# Side-chain substitutions in a minibinder against a GINS family protein

The target was a DNA replication complex GINS family protein from Thermoproteaceae, possibly a single domain of it.

Target sequence: MSSQGNEPTTPISESPLTPLEKLQLMVPGFRGYKVKDLIRQDDFLVRKAVTQLLEEARGIIEANEATIAQSNPFDPAIQQYEALLSELRKLISEVFNAPLGDSGMHDRFKVYPEDLERLVEYDLKLITTAKNILDLAKSGASPLNILNMVREARSYAYERQKLLMPEKLRT

Starting binder, 63 residues: MSSSRERRIDALRRSVIALADEAIRRAMRSGDVNGPAADRAVMLFRVLNILDELEEEEERRER

Predicted complex (target, then binder):
Amino acid sequence: MSSQGNEPTTPISESPLTPLEKLQLMVPGFRGYKVKDLIRQDDFLVRKAVTQLLEEARGIIEANEATIAQSNPFDPAIQQYEALLSELRKLISEVFNAPLGDSGMHDRFKVYPEDLERLVEYDLKLITTAKNILDLAKSGASPLNILNMVREARSYAYERQKLLMPEKLRT
Amino acid sequence: MSSSRERRIDALRRSVIALADEAIRRAMRSGDVNGPAADRAVMLFRVLNILDELEEEEERRER
């Protein structure tokens, strides 16, 4: 059984663990970008884990909007939900569909050792923010509060992607 | 130097990497995080993990 039942009772963001150790707890199968030619593998696992959280959040948010629309289809909150869902769909696409680079898995994207540390930091910010988005959705938080976190996550996804692109494609 | 077994494991590993890369690209094009291409990628990652373990065992035997 592969479960997250051994997660610390303290929120991972407050843990004394290093960023890499925190990420290993949050992304199933993640091996730390350290094992041979596995950077693309770990990158995909991070993308998958983040996307699964965001899609779960999207489903909850869509259900919440539907409940409001059923009560009052002219409720002004519906427009807030539509704005949130639009941004969330963009985030999901940016996380999961972003290209891996200009060549196959055998060619490393041009990531220097110090850029790997930055990659881990953005991975952690992204997965943590995705988890917070899901938690807010579950708690029925205001669409505007969730939207702020979605916009923040989009900036993390953008910066993360810049680290993965070949140097000749960076501007 | 490396044995015939190590070279065969390494050749297989390179082939599995190519298949995993294709599965990743298909998953990302599809946008389906839980689709068959994503599942195939994760399964191929497990194969790569096993191959890494076999290479480590072979390296220990040759010391």
């Amino acid at each position: 059984m592969s479960s997250q039942g051994n997660e610390p009772t303290t929120p991972i963001s407050e843990s004394p663990l290093t960023p890499l150790e925190k990420l290993q707890l949050m992304v199933p199968g993640f091996r730390g970008y350290k094992v041979k030619d596995l950077i693309r593998q770990d990158d995909f696992l991070v993308r998958k884990a983040v996307t699964q959280l965001l899609e779960e959040a999207r489903g909850i948010i869509e259900a919440n909007e539907a409940t409001i629309a059923q009560s009052n289809p002219f409720d002004p909150a519906i427009q807030q939900y539509e704005a949130l869902l639009s941004e969330l769909r963009k985030l999901i696409s940016e996380v999961f569909n972003a290209p891996l680079g200009d060549s196959g898995m055998h060619d490393r994207f041009k990531v220097y050792p110090e850029d790997l540390e930055r990659l881990v930091e953005y991975d952690l910010k992204l997965i943590t923010t995705a988890k917070n988005i899901l938690d807010l959705a579950k708690s029925g938080a205001s669409p505007l509060n969730i939207l702020n976190m979605v916009r923040e996550a989009r900036s993390y996804a953008y910066e993360r992607q810049k680290l993965l692109m070949p140097e000749k494609l960076r501007t | 130097m490396s044995s015939s077994r190590e070279r065969r494991i390494d050749a297989l590993r390179r082939s599995v990497i190519a298949l995993a890369d294709e599965a990743i690209r298909r998953a990302m094009r599809s946008g389906d995080v839980n689709g068959p291409a994503a599942d195939r990628a994760v399964m191929l990652f497990r194969v790569l993990n096993i191959l890494d373990e076999l290479e480590e065992e072979e390296e220990r035997r040759e010391r």

The binder presented two helices and their connecting loop. It covered target Phe44 and Leu45, with the loop reaching target Lys48, Thr51, Gln52 and Phe96, and salt bridges forming to target Arg31 and Asp37. All structures and binding outcomes here were computed, and none was measured. Each design was made from the reference, meaning the best binder so far, and compared with it.

## 1. G31Q/V33E

The predicted affinity of G31Q/V33E was severely compromised, and no reliable binding mode emerged. In the binder's loop, Val33 had nestled among target Lys48, Thr51, Gln52 and Phe96, while Gly31 only grazed the target. Burying a charge or losing glycine's flexibility could each have been costly.

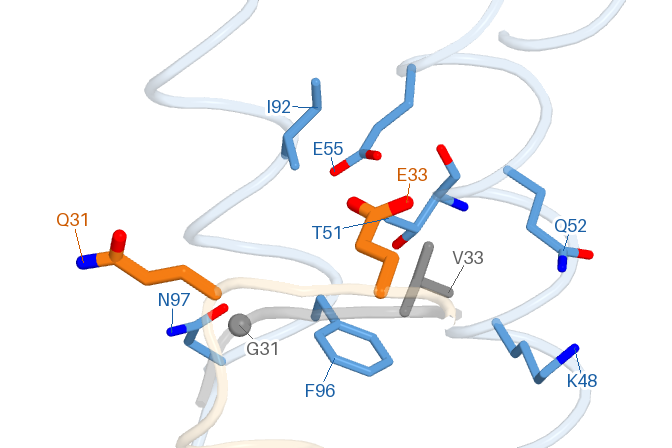
G31Q/V33E laid onto the earlier pose near target Lys48, Gln52 and Phe96, with old side chains gray, new ones orange and target residues blue. Dashes in these pictures mark polar contacts in a single prediction; the text goes by what most predictions agree on, which may be fewer bonds.

## 2. M28Y

The M28Y variant was predicted to bind far more tightly and became the reference. Met28, in the binder's first helix, had touched target Phe44 and hydrogen-bonded to Asn97 through backbone. Tyrosine lay against target Phe44, Arg47, Phe96, Asn97 and Ala98. Its broad ring probably filled this partly aromatic surface better than a flexible methionine.

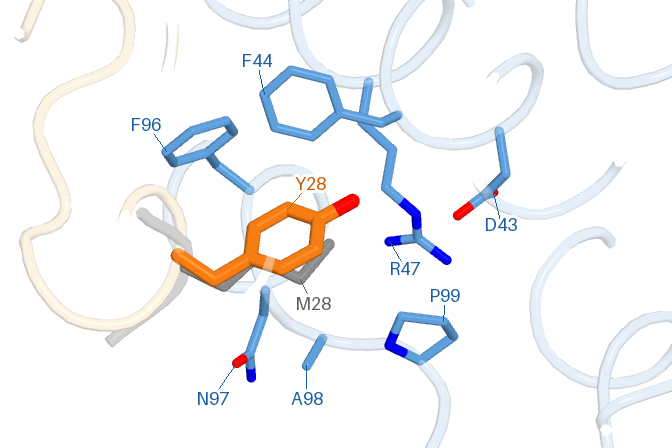
M28Y with target Phe44, Arg47, Phe96, Asn97 and Ala98.

## 3. Y28A/D32Y

Introducing Y28A/D32Y sharply lowered the predicted affinity and left the binder's placement uncertain. Alanine removed the ring spanning target Phe44 and Phe96, the likelier cause. A tyrosine at binder loop position 32, where aspartate had only brushed target Phe96, did not compensate.

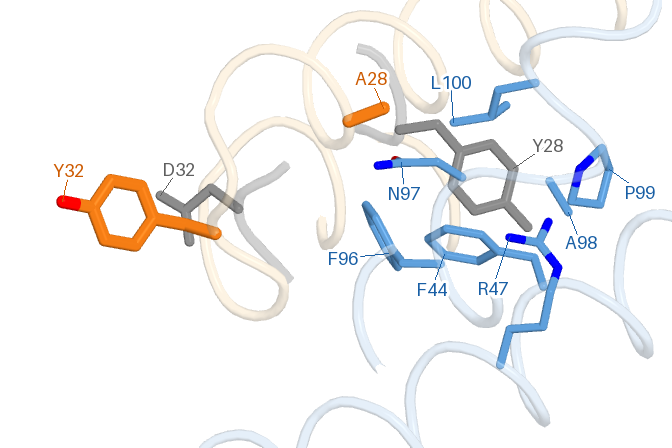
Y28A/D32Y near target Phe44, Arg47 and Phe96.

## 4. Y28A/V33E

The computed effect of Y28A/V33E was strongly detrimental, again without a dependable docked structure. Binder Tyr28 and Val33 had both contacted target Phe96. Shrinking one and charging the other plausibly dismantled that nonpolar cluster, although their shares could not be separated.

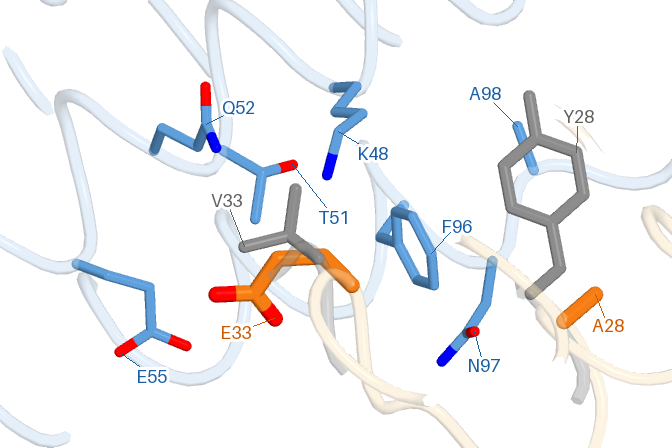
Y28A/V33E near target Lys48, Gln52 and Phe96.

## 5. D32P/F45H

With D32P/F45H, predicted affinity fell. Phe45, in the binder's second helix, had rested on target Gln41, Phe44 and Leu45. Histidine lost Phe44 but hydrogen-bonded to target Asp42 and the Gly29 backbone, while binder Pro32 made no lasting contact. The new polar bonds may have been poor compensation for aromatic packing, or proline may have strained the loop.

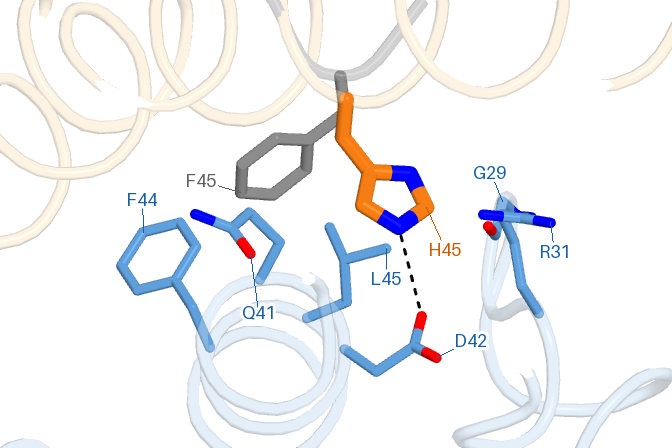
F45H with target Gly29, Gln41, Asp42, Phe44 and Leu45.

## 6. R13A/A41V

R13A/A41V had a much weaker predicted affinity. Removing Arg13 from the binder's first helix broke its salt bridge to target Asp37, and binder Ile17 lost target Leu38. In the second helix, Val41 still touched target Phe44, as alanine had. Either the missing charge or crowding by valine could have been responsible.

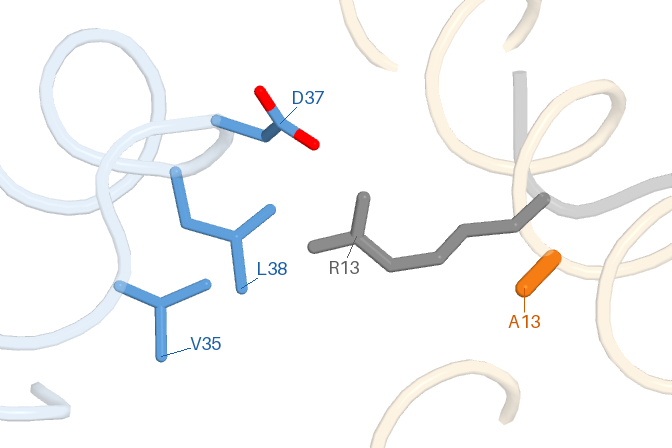
R13A near target Val35, Asp37 and Leu38.

## 7. I17Y/Y28K

The I17Y/Y28K variant was expected to bind far less tightly. The binder shifted, and its residue 17 moved from target Leu38 to Asp37. Binder Lys28 traded the tyrosine's broad contact for a salt bridge to target Asp43, but sat near the like-charged target Arg47, probably an unfavorable exchange.

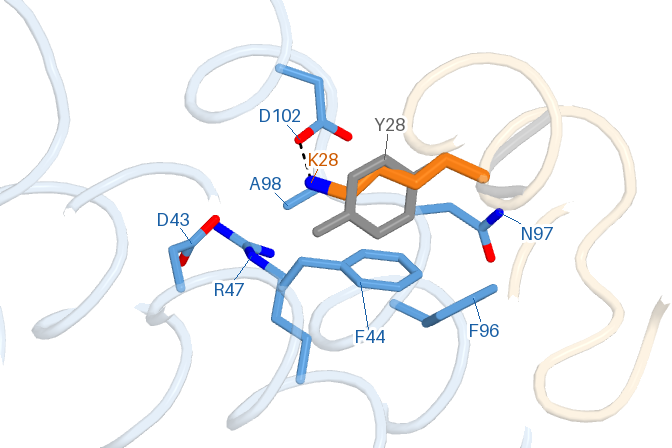
Y28K with target Asp43, Phe44 and Arg47.

## 8. A20L/Y28A

Introducing A20L/Y28A greatly reduced predicted affinity, and the complex could not be modelled with confidence. Ala20, in the binder's first helix, had just reached target Gln41, so leucine may have crowded it. Since the ring at binder position 28 was also removed, leucine's own effect remained unknown.

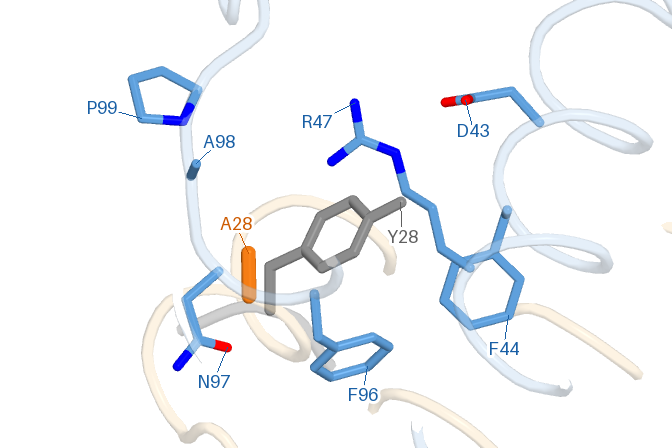
Y28A near target Phe44, Arg47 and Phe96.

## 9. I24M

No appreciable effect on affinity was predicted for I24M, and the reference stayed. In the binder's first helix, Ile24 had contacted target Gln41 and Phe44. Methionine kept Phe44 and exchanged Gln41 for Arg40, while binder Tyr28 also reached target Pro99. A flexible nonpolar chain apparently served equally well.

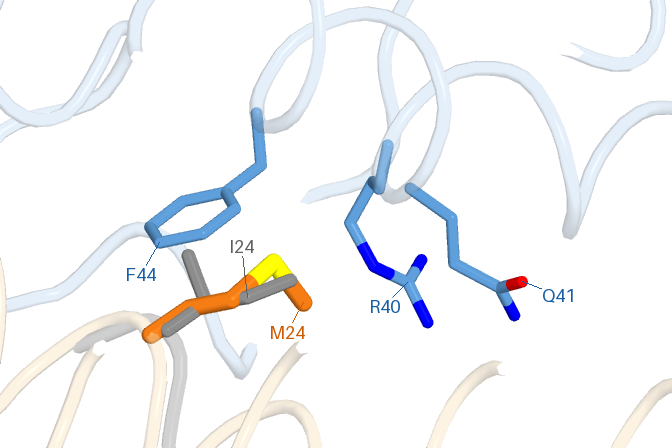
I24M with target Arg40, Gln41 and Phe44.

## 10. A18Y/N49K

Under A18Y/N49K, predicted affinity held steady, and neither substitution was kept. Binder position 18 stayed off the interface. In the binder's second helix, Lys49 gave up asparagine's hydrogen bond to target Arg31 and scarcely met that residue, suggesting that the bond contributed little.

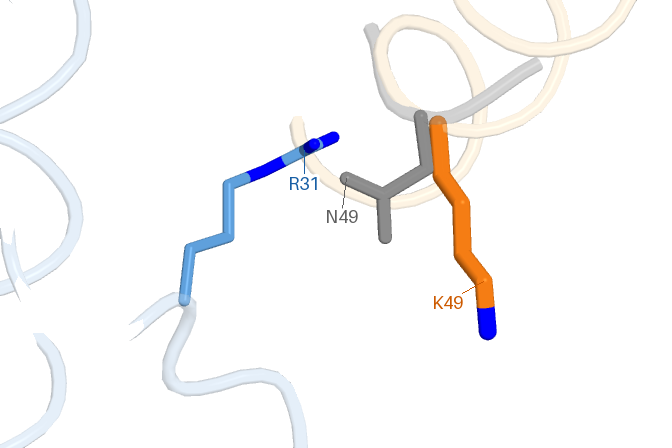
N49K beside target Arg31.

## 11. A27S/V33D

The predicted affinity of A27S/V33D was heavily compromised. Binder Ser27 lost alanine's contact with target Phe44. Binder Asp33 hydrogen-bonded to target Lys48 and Gln52 but lost Thr51 and Phe96. The binder also shifted, its Ile17 and Val42 leaving target Leu38 and Lys48, respectively. Polar groups seemed poor replacements for these small nonpolar contacts.

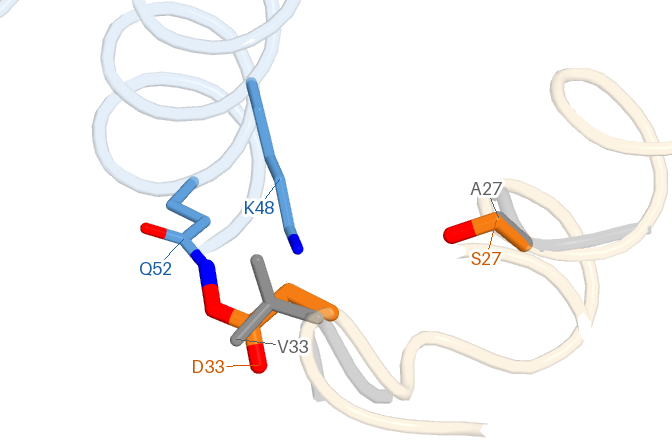
A27S/V33D with target Lys48 and Gln52, the old binder laid onto the new pose.

## 12. I24L

The I24L variant was predicted to bind less tightly. Binder Leu24 kept target Phe44 but lost Gln41, and the salt bridge from binder Arg13 to target Asp37 disappeared. Methionine had lost Gln41 without penalty, so leucine's branching may instead have disturbed how the helix sat.

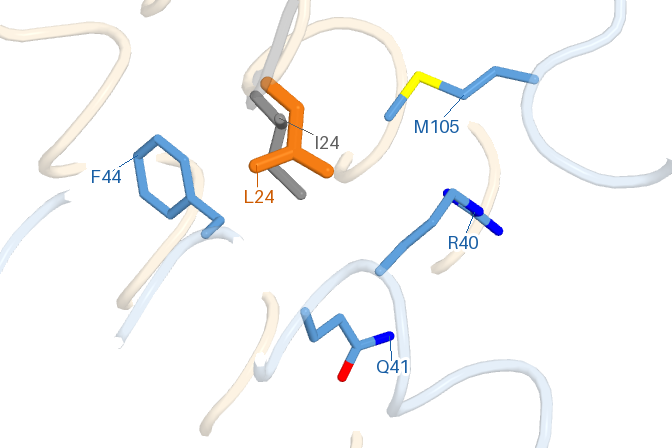
I24L near target Arg40, Gln41 and Phe44.

## 13. L48I/N49D

Introducing L48I/N49D raised the predicted affinity, and this design became the reference, retaining Tyr28. In the binder's second helix, Ile48 settled against target Leu38, which leucine had only skimmed. Binder Asp49 formed a salt bridge to target Arg31, replacing the one from binder Asp52, and binder Phe45 gained a backbone hydrogen bond to that arginine. Closer packing and better charge placement could both have helped.

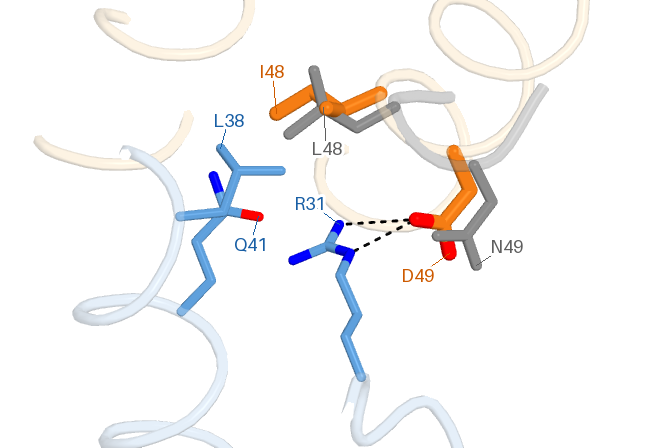
L48I/N49D with target Arg31, Leu38 and Gln41.

## 14. I17Y/I48L

The modelled effect of I17Y/I48L on affinity was strongly unfavorable. Both binder isoleucines had contacted target Leu38, and neither replacement did. Binder Arg25 came near the like-charged target Arg40, and binder Phe45 lost its bond to target Arg31. Earlier references had accommodated Leu48, so the bulky tyrosine was the stronger suspect.

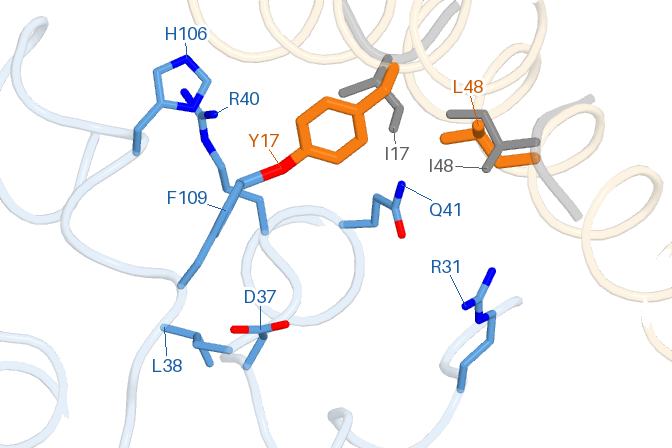
I17Y/I48L near target Leu38, Arg40, Gln41 and His106.

## 15. R13I/F45T

With R13I/F45T, expected affinity declined. Binder Ile13 could not form the salt bridge to target Asp37. Binder Thr45 kept target Gln41 and the backbone bond to Arg31, but lost Phe44 and Leu45, presumably being too short. Either loss could have mattered.

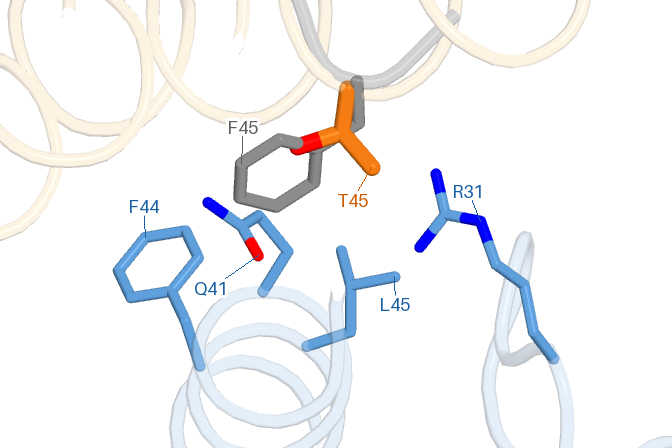
F45T with target Arg31, Gln41, Phe44 and Leu45.

## 16. A27L

A27L alone had a far poorer predicted affinity and yielded no trustworthy binding mode. Ala27, in the binder's first helix, had sat directly against target Phe44. The space there probably accommodated a methyl group but not leucine.

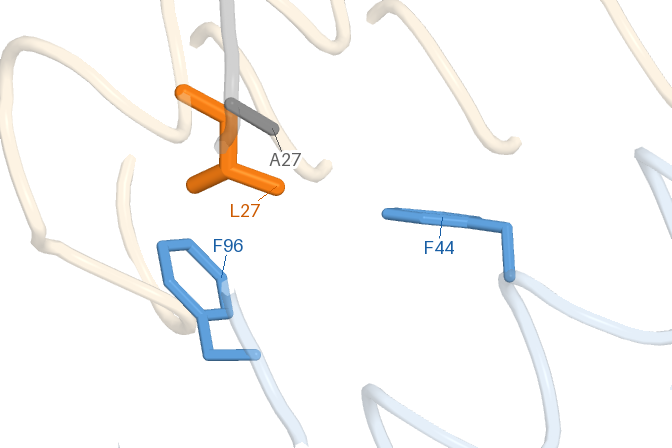
A27L near target Phe44 and Phe96.

## 17. D32F

The D32F variant was predicted to bind about as tightly as the reference and was not kept. Like aspartate, phenylalanine in the binder's loop made only glancing contact with target Phe96. The ring apparently found little surface to cover.

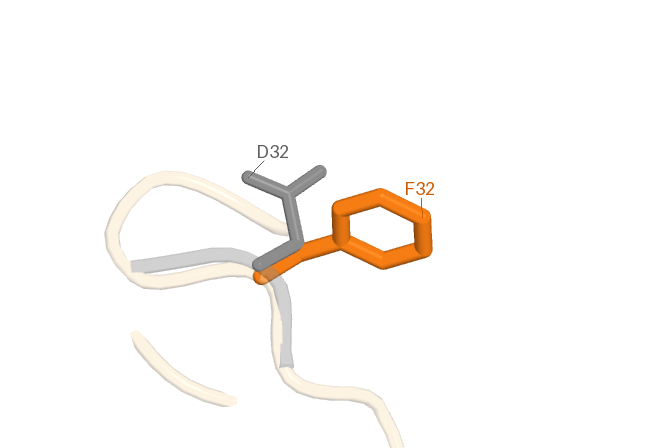
D32F, with no target residue close enough to be drawn.

## 18. D21N/R25K

Introducing D21N/R25K left predicted affinity essentially unchanged, so the reference stood. In the binder's first helix, Asn21 still touched target Arg40 but lost the salt bridge, and Lys25 lost arginine's pairing with target Asp102. These ion pairs may have added little because water competes for exposed charges.

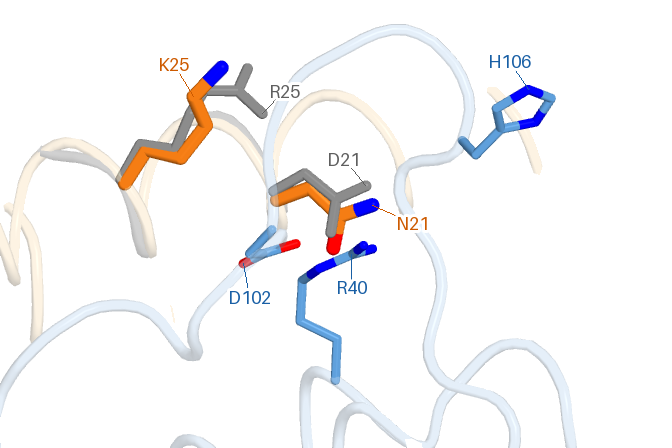
D21N/R25K near target Arg40, Asp102 and His106.

## 19. I24M

On the reference carrying Ile48 and Asp49, the predicted effect of I24M was neutral, and isoleucine was retained. Binder Met24 preserved the contacts with target Gln41 and Phe44 and added Met105, to no evident benefit.

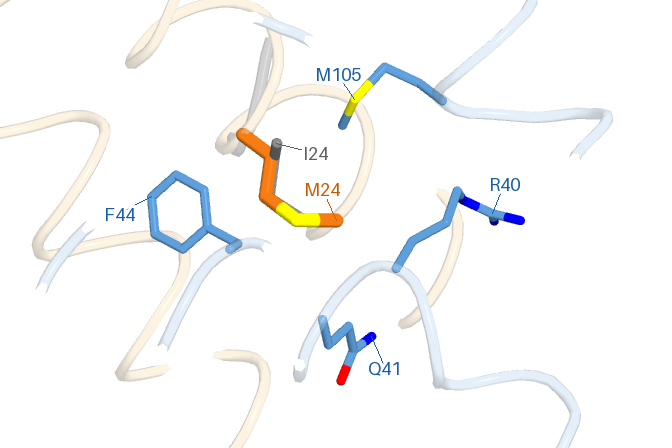
I24M with target Gln41, Phe44 and Met105.

## The resulting binder

The best binder was design 13, carrying M28Y/L48I/N49D. It had a confidently modelled interface and was predicted to bind far more tightly than the start.

Final sequence: MSSSRERRIDALRRSVIALADEAIRRAYRSGDVNGPAADRAVMLFRVIDILDELEEEEERRER

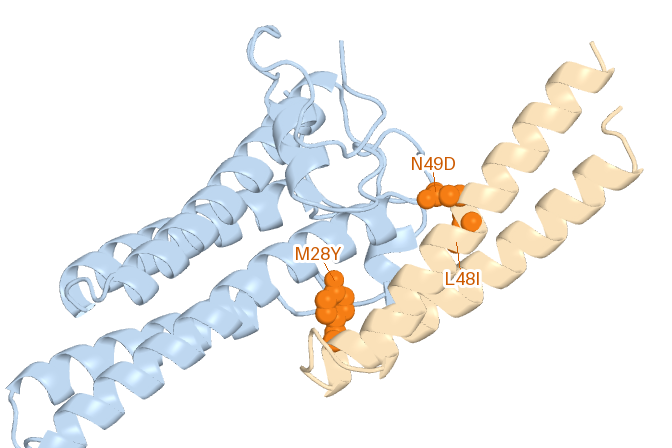
The final complex, with the target pale blue, the binder pale orange and side chains differing from the start as orange spheres.

## What the target wanted

The predictions favored close nonpolar packing around target Phe44 and Phe96. The clearest evidence came from single substitutions in the binder: tyrosine outperformed methionine at 28, alanine was much preferred to leucine at 27, and position 24 accepted isoleucine or methionine better than leucine.

Paired substitutions gave less certain support for binder Val33 against target Phe96, Phe45 over target Phe44 and Leu45, and Ile17 and Ile48 against target Leu38. They also favored binder Arg13 opposite target Asp37 and Asp49 opposite target Arg31, whereas the salt bridges from binder positions 21 and 25 appeared dispensable.

The binder changes to avoid, on these predictions, were bulk at 27 and probably 17, acids at 33, alanine or lysine at 28, and histidine or threonine at 45. Apart from position 27, those warnings rested on combined substitutions. Added hydrogen bonds and salt bridges did not rescue designs that had given up the central nonpolar contacts.